# Reshaping a nanobody against an SLH domain-containing protein

The target is an SLH domain-containing protein from unclassified Candidatus Gracilibacteria.

Target sequence: MGITSRLEDNTTRQELVYMILAFLNKILKKNLNINNLKNAGVWNGQRPNDKVTGYEFTLMINKTKEVYKLK

Starting nanobody, numbered sequentially along the chain: QVQLQESGGGLVQAGDSLRLSCTTSGSFLSLLLMGWFRQAPGEEREFGASIFFVGIPDYADSVKGRFTISRDNAKNTVYLQMNSLKAEDTAVYYCAANHVNLGTNEEDFRYWGQGTQVTVSS

Nothing here has been tested at the bench: the structures and all changes in binding are computer predictions.

## 1. F53Y and L102P

With F53Y and L102P, predicted binding is much weaker than for the starting design, our first template. There, F53 in CDR2 sits in a hydrophobic patch formed by target L16, M19, I20, F23, F57 and I61, while L102 in CDR3 touches target A22 and I27. The variant cannot be placed reliably. Burying tyrosine's hydroxyl may be costly, and proline may distort CDR3, but either could be responsible.

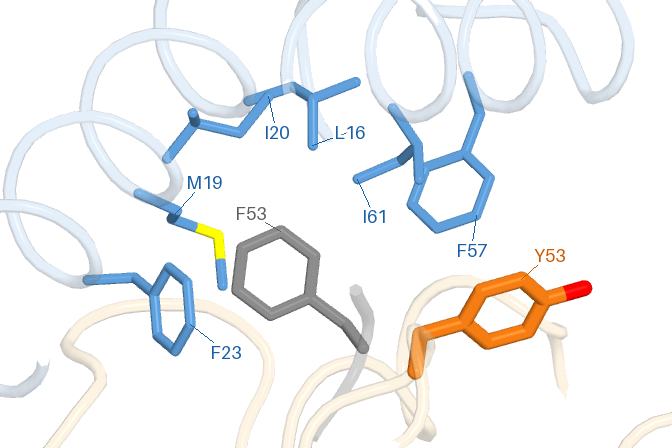
F53Y, with the old side chain in gray, the new one in orange, and target L16, M19, I20, F23, F57 and I61 in blue. Each close-up shows one of several predicted models, with close polar atoms joined by dashes; the discussion ignores those that don't recur across predictions.

## 2. S27L and H99W

S27L with H99W scores far below the template. Before mutation, S27 in CDR1 only grazes target E8 and D9, and H99 in CDR3 has no consistent partner. Both replacements add hydrophobic bulk, and no dependable binding pose emerges. Such sparse original contacts do not explain the drop.

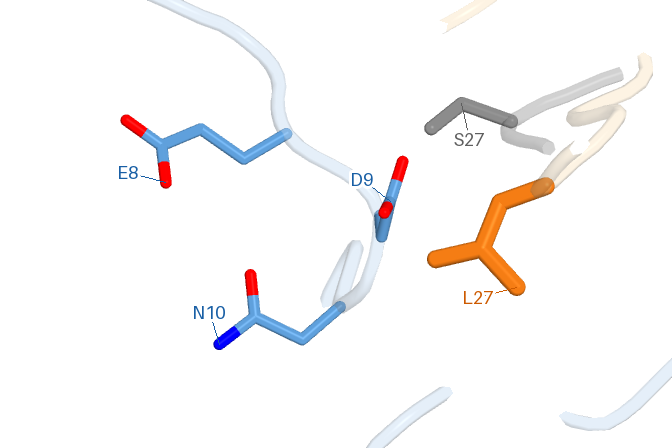
S27L, overlaid on the template's pose, beside target E8, D9 and N10.

## 3. L29M and F52Y

Pairing L29M with F52Y weakens predicted binding. In CDR1, L29 touches only target F57, whereas methionine also reaches target T11 and V52. In CDR2, Y52 keeps phenylalanine's contacts with target F23 and I27. The added contacts do not account for the decline, though fixing a flexible methionine in place may carry a cost.

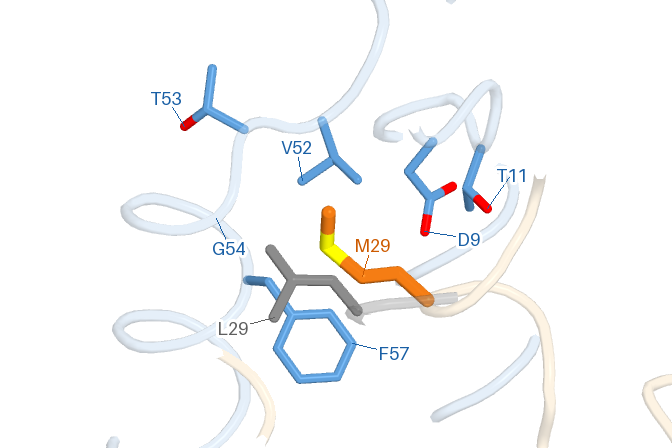
L29M among target D9, T11, V52, T53, G54 and F57.

## 4. L29Y and L32H

Predicted binding is stronger with L29Y and L32H, and this CDR1 variant becomes the template. Where leucine meets only target F57, Y29 spreads across target D9, T11, V52, G54 and F57 and makes a backbone hydrogen bond to D9. H32 rests on target M19, as leucine did, and the binder's framework residue N76 picks up target L7.

A broad, rigid ring plausibly suits this meeting place of target loops and helix, although the step does not separate the mutations.

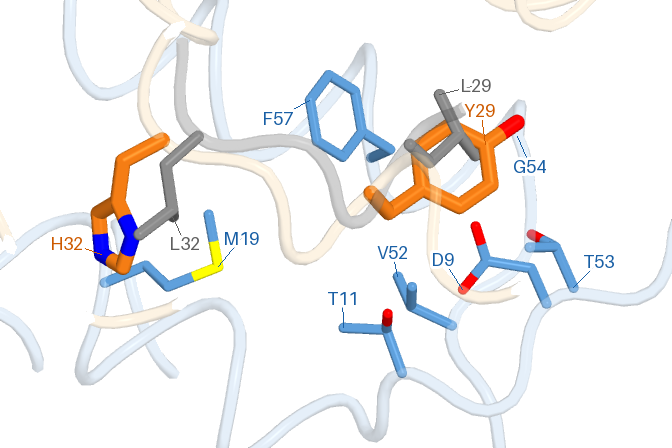
L29Y and L32H with target D9, T11, M19, V52, G54 and F57.

## 5. H32R and F52Y

Adding H32R and F52Y puts the design far below the new template. Binder H32 had rested on target M19, and F52 on target F23 and I27, but the variant has no trustworthy pose. Tyrosine preserved the latter contacts in step 3, so suspicion leans toward a long, charged arginine beside a nonpolar methionine.

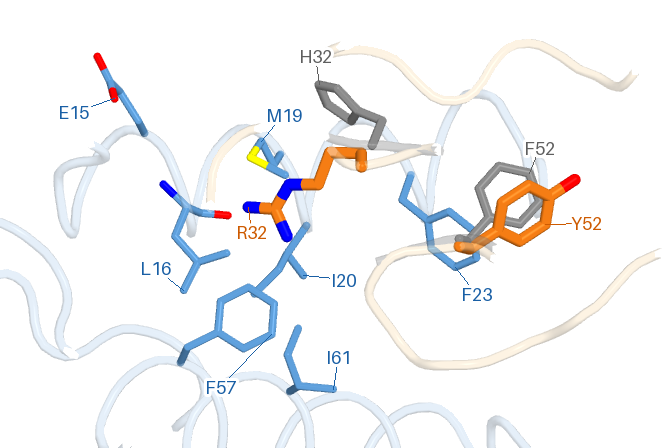
F52Y and H32R, superimposed on the template's pose, near target E15, L16, M19, I20 and F23.

## 6. Y29F and F52H

Y29F and F52H make predicted binding much weaker. The first strips the hydroxyl from the ring lying between target D9, T11 and F57. The second puts a smaller, more polar ring at the position facing target F23 and I27. Either could hurt, and the new arrangement is too uncertain to tell.

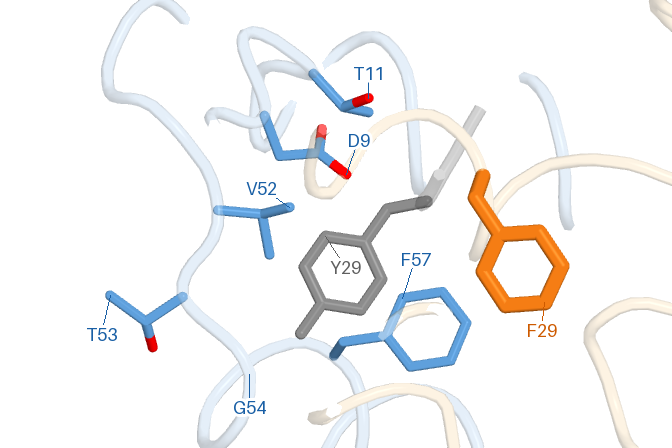
Y29F, laid over the template's pose, with target D9, T11, V52, G54 and F57.

## 7. S30I and I56L

The variant carrying S30I and I56L scores far below the template. In CDR1, I30 retains serine's packing and backbone hydrogen bond with target T11 and adds target L16, M19 and F57. In CDR2, L56 still touches target F23.

However, the nanobody shifts. Its F28 and Y29 lose their backbone hydrogen bonds to target D9, and its H32 leaves target M19. The bulkier isoleucine may be winning local contacts at the expense of the loop's overall fit.

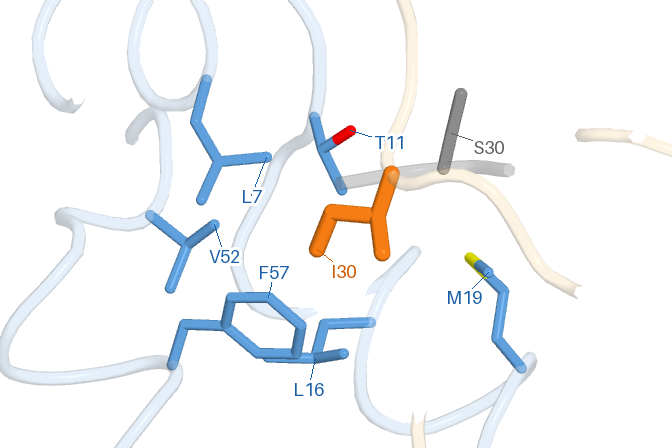
S30I with target L7, T11, L16, M19, V52 and F57.

## 8. S30G and I56S

Predicted binding falls sharply with S30G and I56S. The template holds S30 against target T11 and I56 against target F23, while the variant finds no convincing placement. Glycine may loosen CDR1, and a small, polar serine offers little to a phenyl ring.

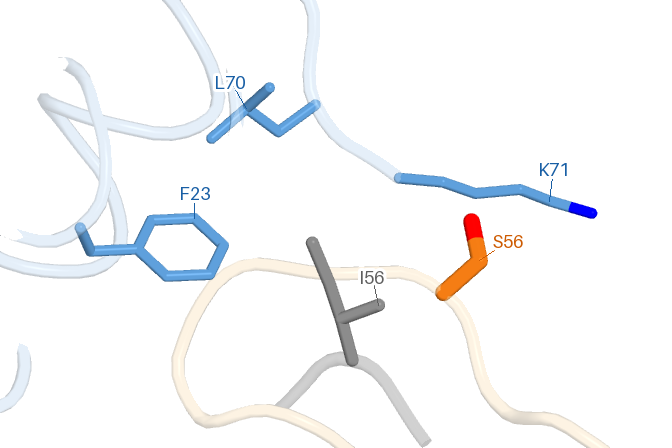
I56S beside target F23, L70 and K71.

## 9. F52Y and L102W

Together, F52Y and L102W score above the template, and both are carried forward. Y52 maintains the contacts with target F23 and I27. W102 keeps leucine's partners, target A22, K26 and I27, and extends to F23. Elsewhere, binder Y29 gains contact with target T53 and a hydrogen bond to the backbone of target G54.

Tryptophan's wide ring probably covers this helix face more fully, but its contribution cannot be separated from that of Y52.

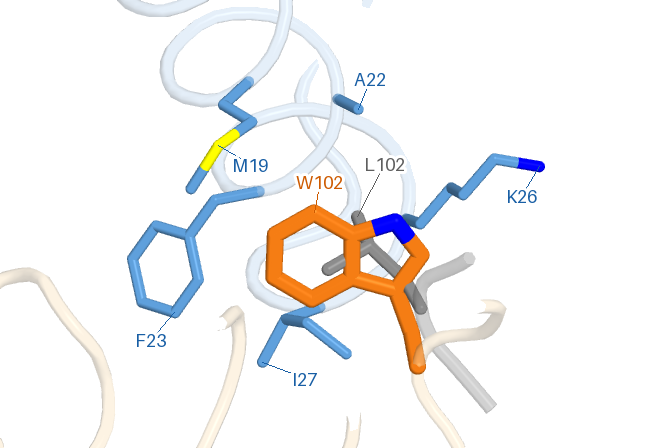
L102W against target M19, A22, F23, K26 and I27.

## 10. S27I and H32Q

S27I plus H32Q gives much weaker predicted binding. I27 packs against target D9, which serine only brushed, and Q32 takes over histidine's contact with target M19. The binder moves, however, and its V54 gains a backbone hydrogen bond to target K65. Meanwhile, binder F28 and Y29 give up their backbone bonds to target D9, and Y29 leaves target T11. As in step 7, new contacts seem a poor trade for that anchoring.

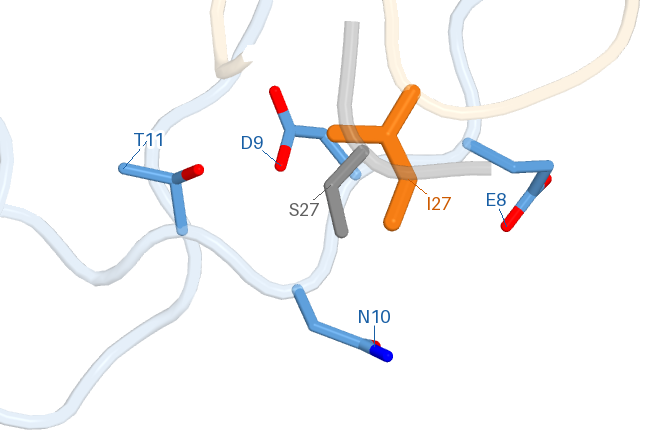
S27I next to target E8, D9, N10 and T11.

## 11. F28H and F53L

With F28H and F53L, the design lands far below the template. Its pose is unresolved, so only the old contacts offer clues. Binder F28 bonds to target D9 through the backbone, which histidine could in principle preserve. F53 uses its ring to cover the hydrophobic patch between the target's helices, and leucine may leave that patch underfilled.

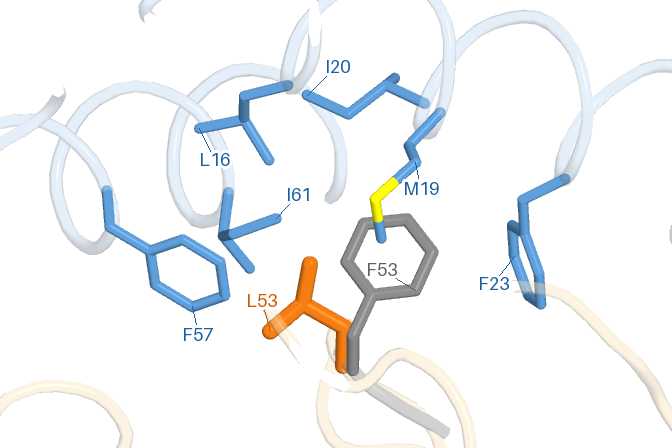
F53L, placed in the template's pose, among target L16, M19, I20, F23, F57 and I61.

## 12. Y52S and I56V

Y52S and I56V weaken predicted binding greatly. In the template, Y52 covers target F23 and I27, and I56 meets target F23 and L70. Both replacements are smaller, and no reliable complex is predicted, perhaps because too much nonpolar surface disappears from around target F23.

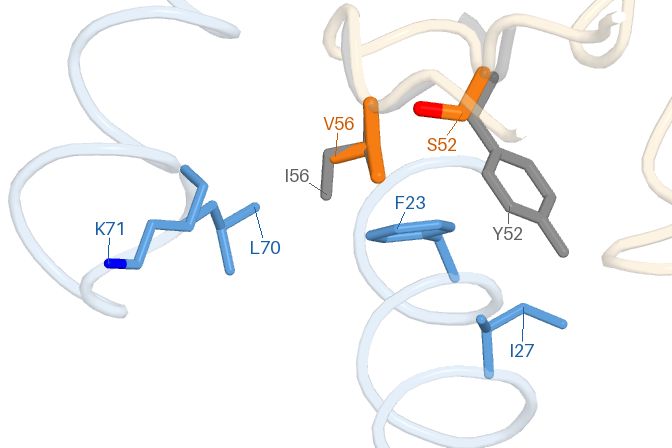
I56V and Y52S, overlaid on the template's pose, with target F23, I27, L70 and K71.

## 13. Y29H and F53Y

Combining Y29H with F53Y yields a design that scores far below the template. Both positions stay aromatic, yet the binding geometry becomes uncertain. Histidine may be too short to reproduce tyrosine's reach from target D9 to G54. As in step 1, Y53 would bring a hydroxyl into the greasy patch around target I20 and I61.

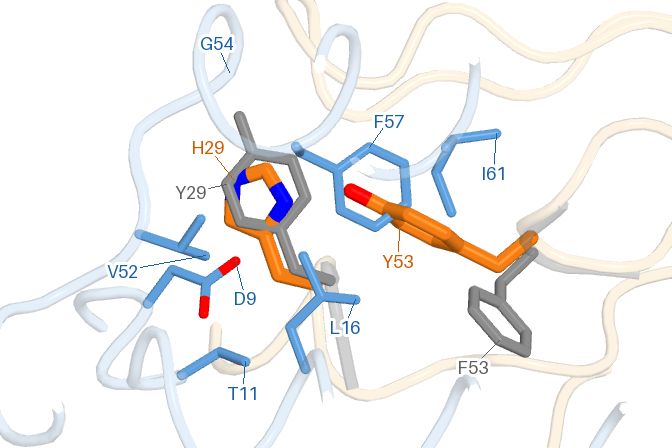
Y29H and F53Y, set into the template's pose, with target D9, T11, L16, G54, F57 and I61.

## 14. Y52K and I56T

Predicted binding is far weaker after Y52K and I56T. The original side chains lie on a nonpolar surface made of target F23, I27 and L70. Lysine's charge and threonine's hydroxyl are likely poor matches for it, although no firm pose is available to confirm this.

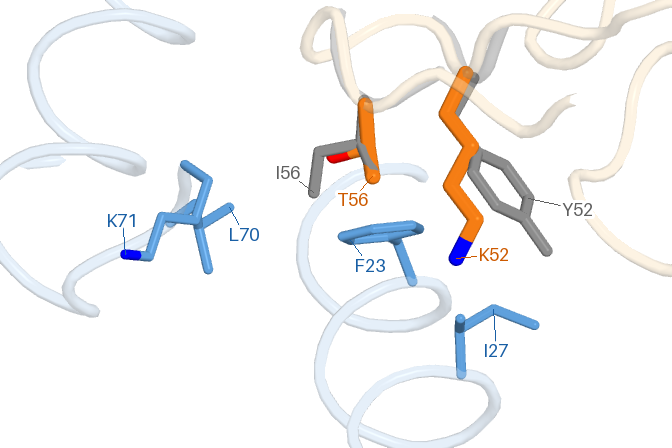
Y52K and I56T, superimposed on the template's pose, facing target F23, I27, L70 and K71.

## 15. S30G and F53I

S30G with F53I also scores far below the template. The variant cannot be positioned with confidence. Glycine could keep the backbone bond to target T11 but may make CDR1 too flexible, while branched isoleucine probably cannot mimic the flat F53 ring among target M19, F23 and F57.

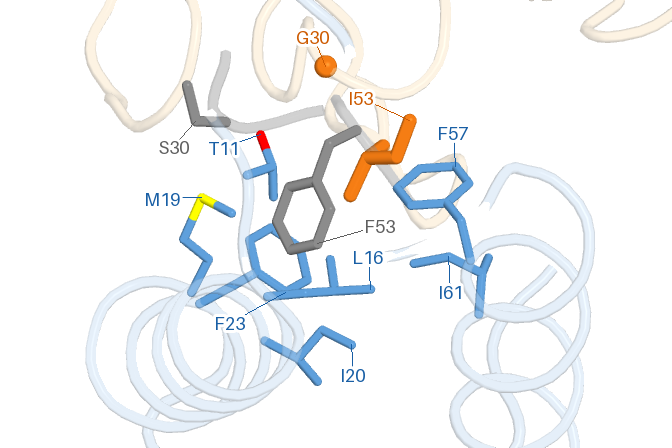
F53I and S30G with target T11, L16, M19, I20, F23, F57 and I61.

## 16. F28T and F53I

A large loss in predicted binding follows F28T and F53I. Without a clear pose, the fate of binder F28's backbone bond to target D9 is unknown. F53I has now fared badly with different partners, which suggests, without proving, that the target's hydrophobic patch prefers phenylalanine.

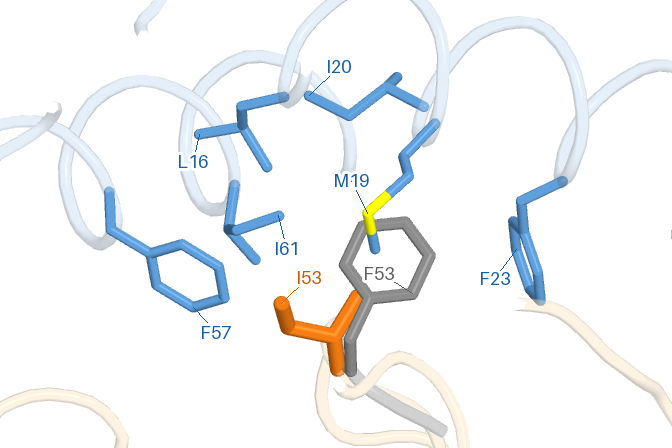
F53I, laid over the template's pose, amid target L16, M19, I20, F23, F57 and I61.

## 17. Y29L and V54A

Y29L and V54A drop the design far below the template. Leucine lacks the ring and hydroxyl of Y29, which spans target D9, T11, G54 and F57. In CDR2, alanine trims a side chain that touches target F23 and I61. No credible pose remains, and since the starting design had one with L29, V54A may share the blame.

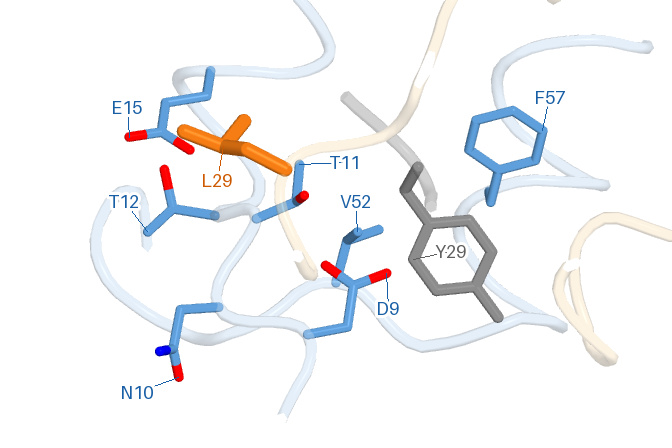
Y29L, placed in the template's pose, near target D9, N10, T11, V52 and F57.

## 18. L31M and Y52N

With L31M and Y52N, predicted binding is much weaker. L31 in CDR1 has no lasting target contact, whereas binder Y52 lies against target F23 and I27. The variant's placement is uncertain. Swapping that ring for a small, polar amide is the likelier cause, though M31 could alter the loop's shape.

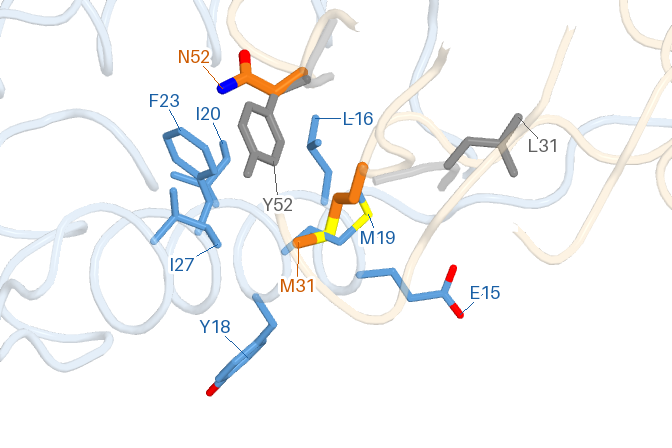
Y52N and L31M, overlaid on the template's pose, with target Y18, M19, I20, F23 and I27.

## The resulting design

The best design is the one from step 9. It carries L29Y, L32H, F52Y and L102W, has a confidently modelled interface, and scores far above the starting nanobody.

Final sequence: QVQLQESGGGLVQAGDSLRLSCTTSGSFYSLHLMGWFRQAPGEEREFGASIYFVGIPDYADSVKGRFTISRDNAKNTVYLQMNSLKAEDTAVYYCAANHVNWGTNEEDFRYWGQGTQVTVSS

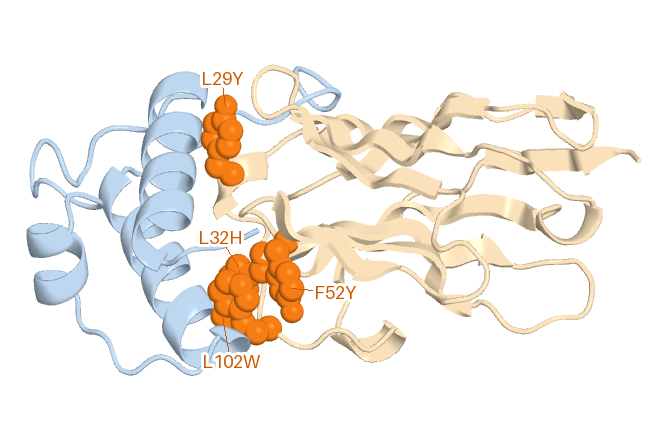
The final complex, with the target in pale blue, the binder in pale orange, and the side chains that differ from the start as orange spheres.

## What this target wants from a binder

The predictions favor a hydrophobic core built around binder F53, whose ring meets target L16, M19, I20, F23, F57 and I61. Around target F23, they favor an aromatic residue at binder position 52, nonpolar V54 and I56, and a broad tryptophan at 102 that also covers target A22, K26 and I27.

In CDR1, the preferred arrangement has tyrosine at 29, lying across target T11, V52 and F57 and hydrogen bonding to the backbone of target G54. Backbone bonds from binder F28 and Y29 to target D9, and from binder S30 to target T11, appear to hold the loop in place. Binder H32 rests on target M19, and framework N73 on target F57.

Because the mutations come in pairs, these individual preferences are inferences. Still, the predictions argue against replacing F53, even with tyrosine, leucine or isoleucine, and against small polar or charged residues at binder positions 52 and 56. They also disfavor glycine at 30, and extra bulk at 27 or 30 that risks pulling CDR1 away from target D9.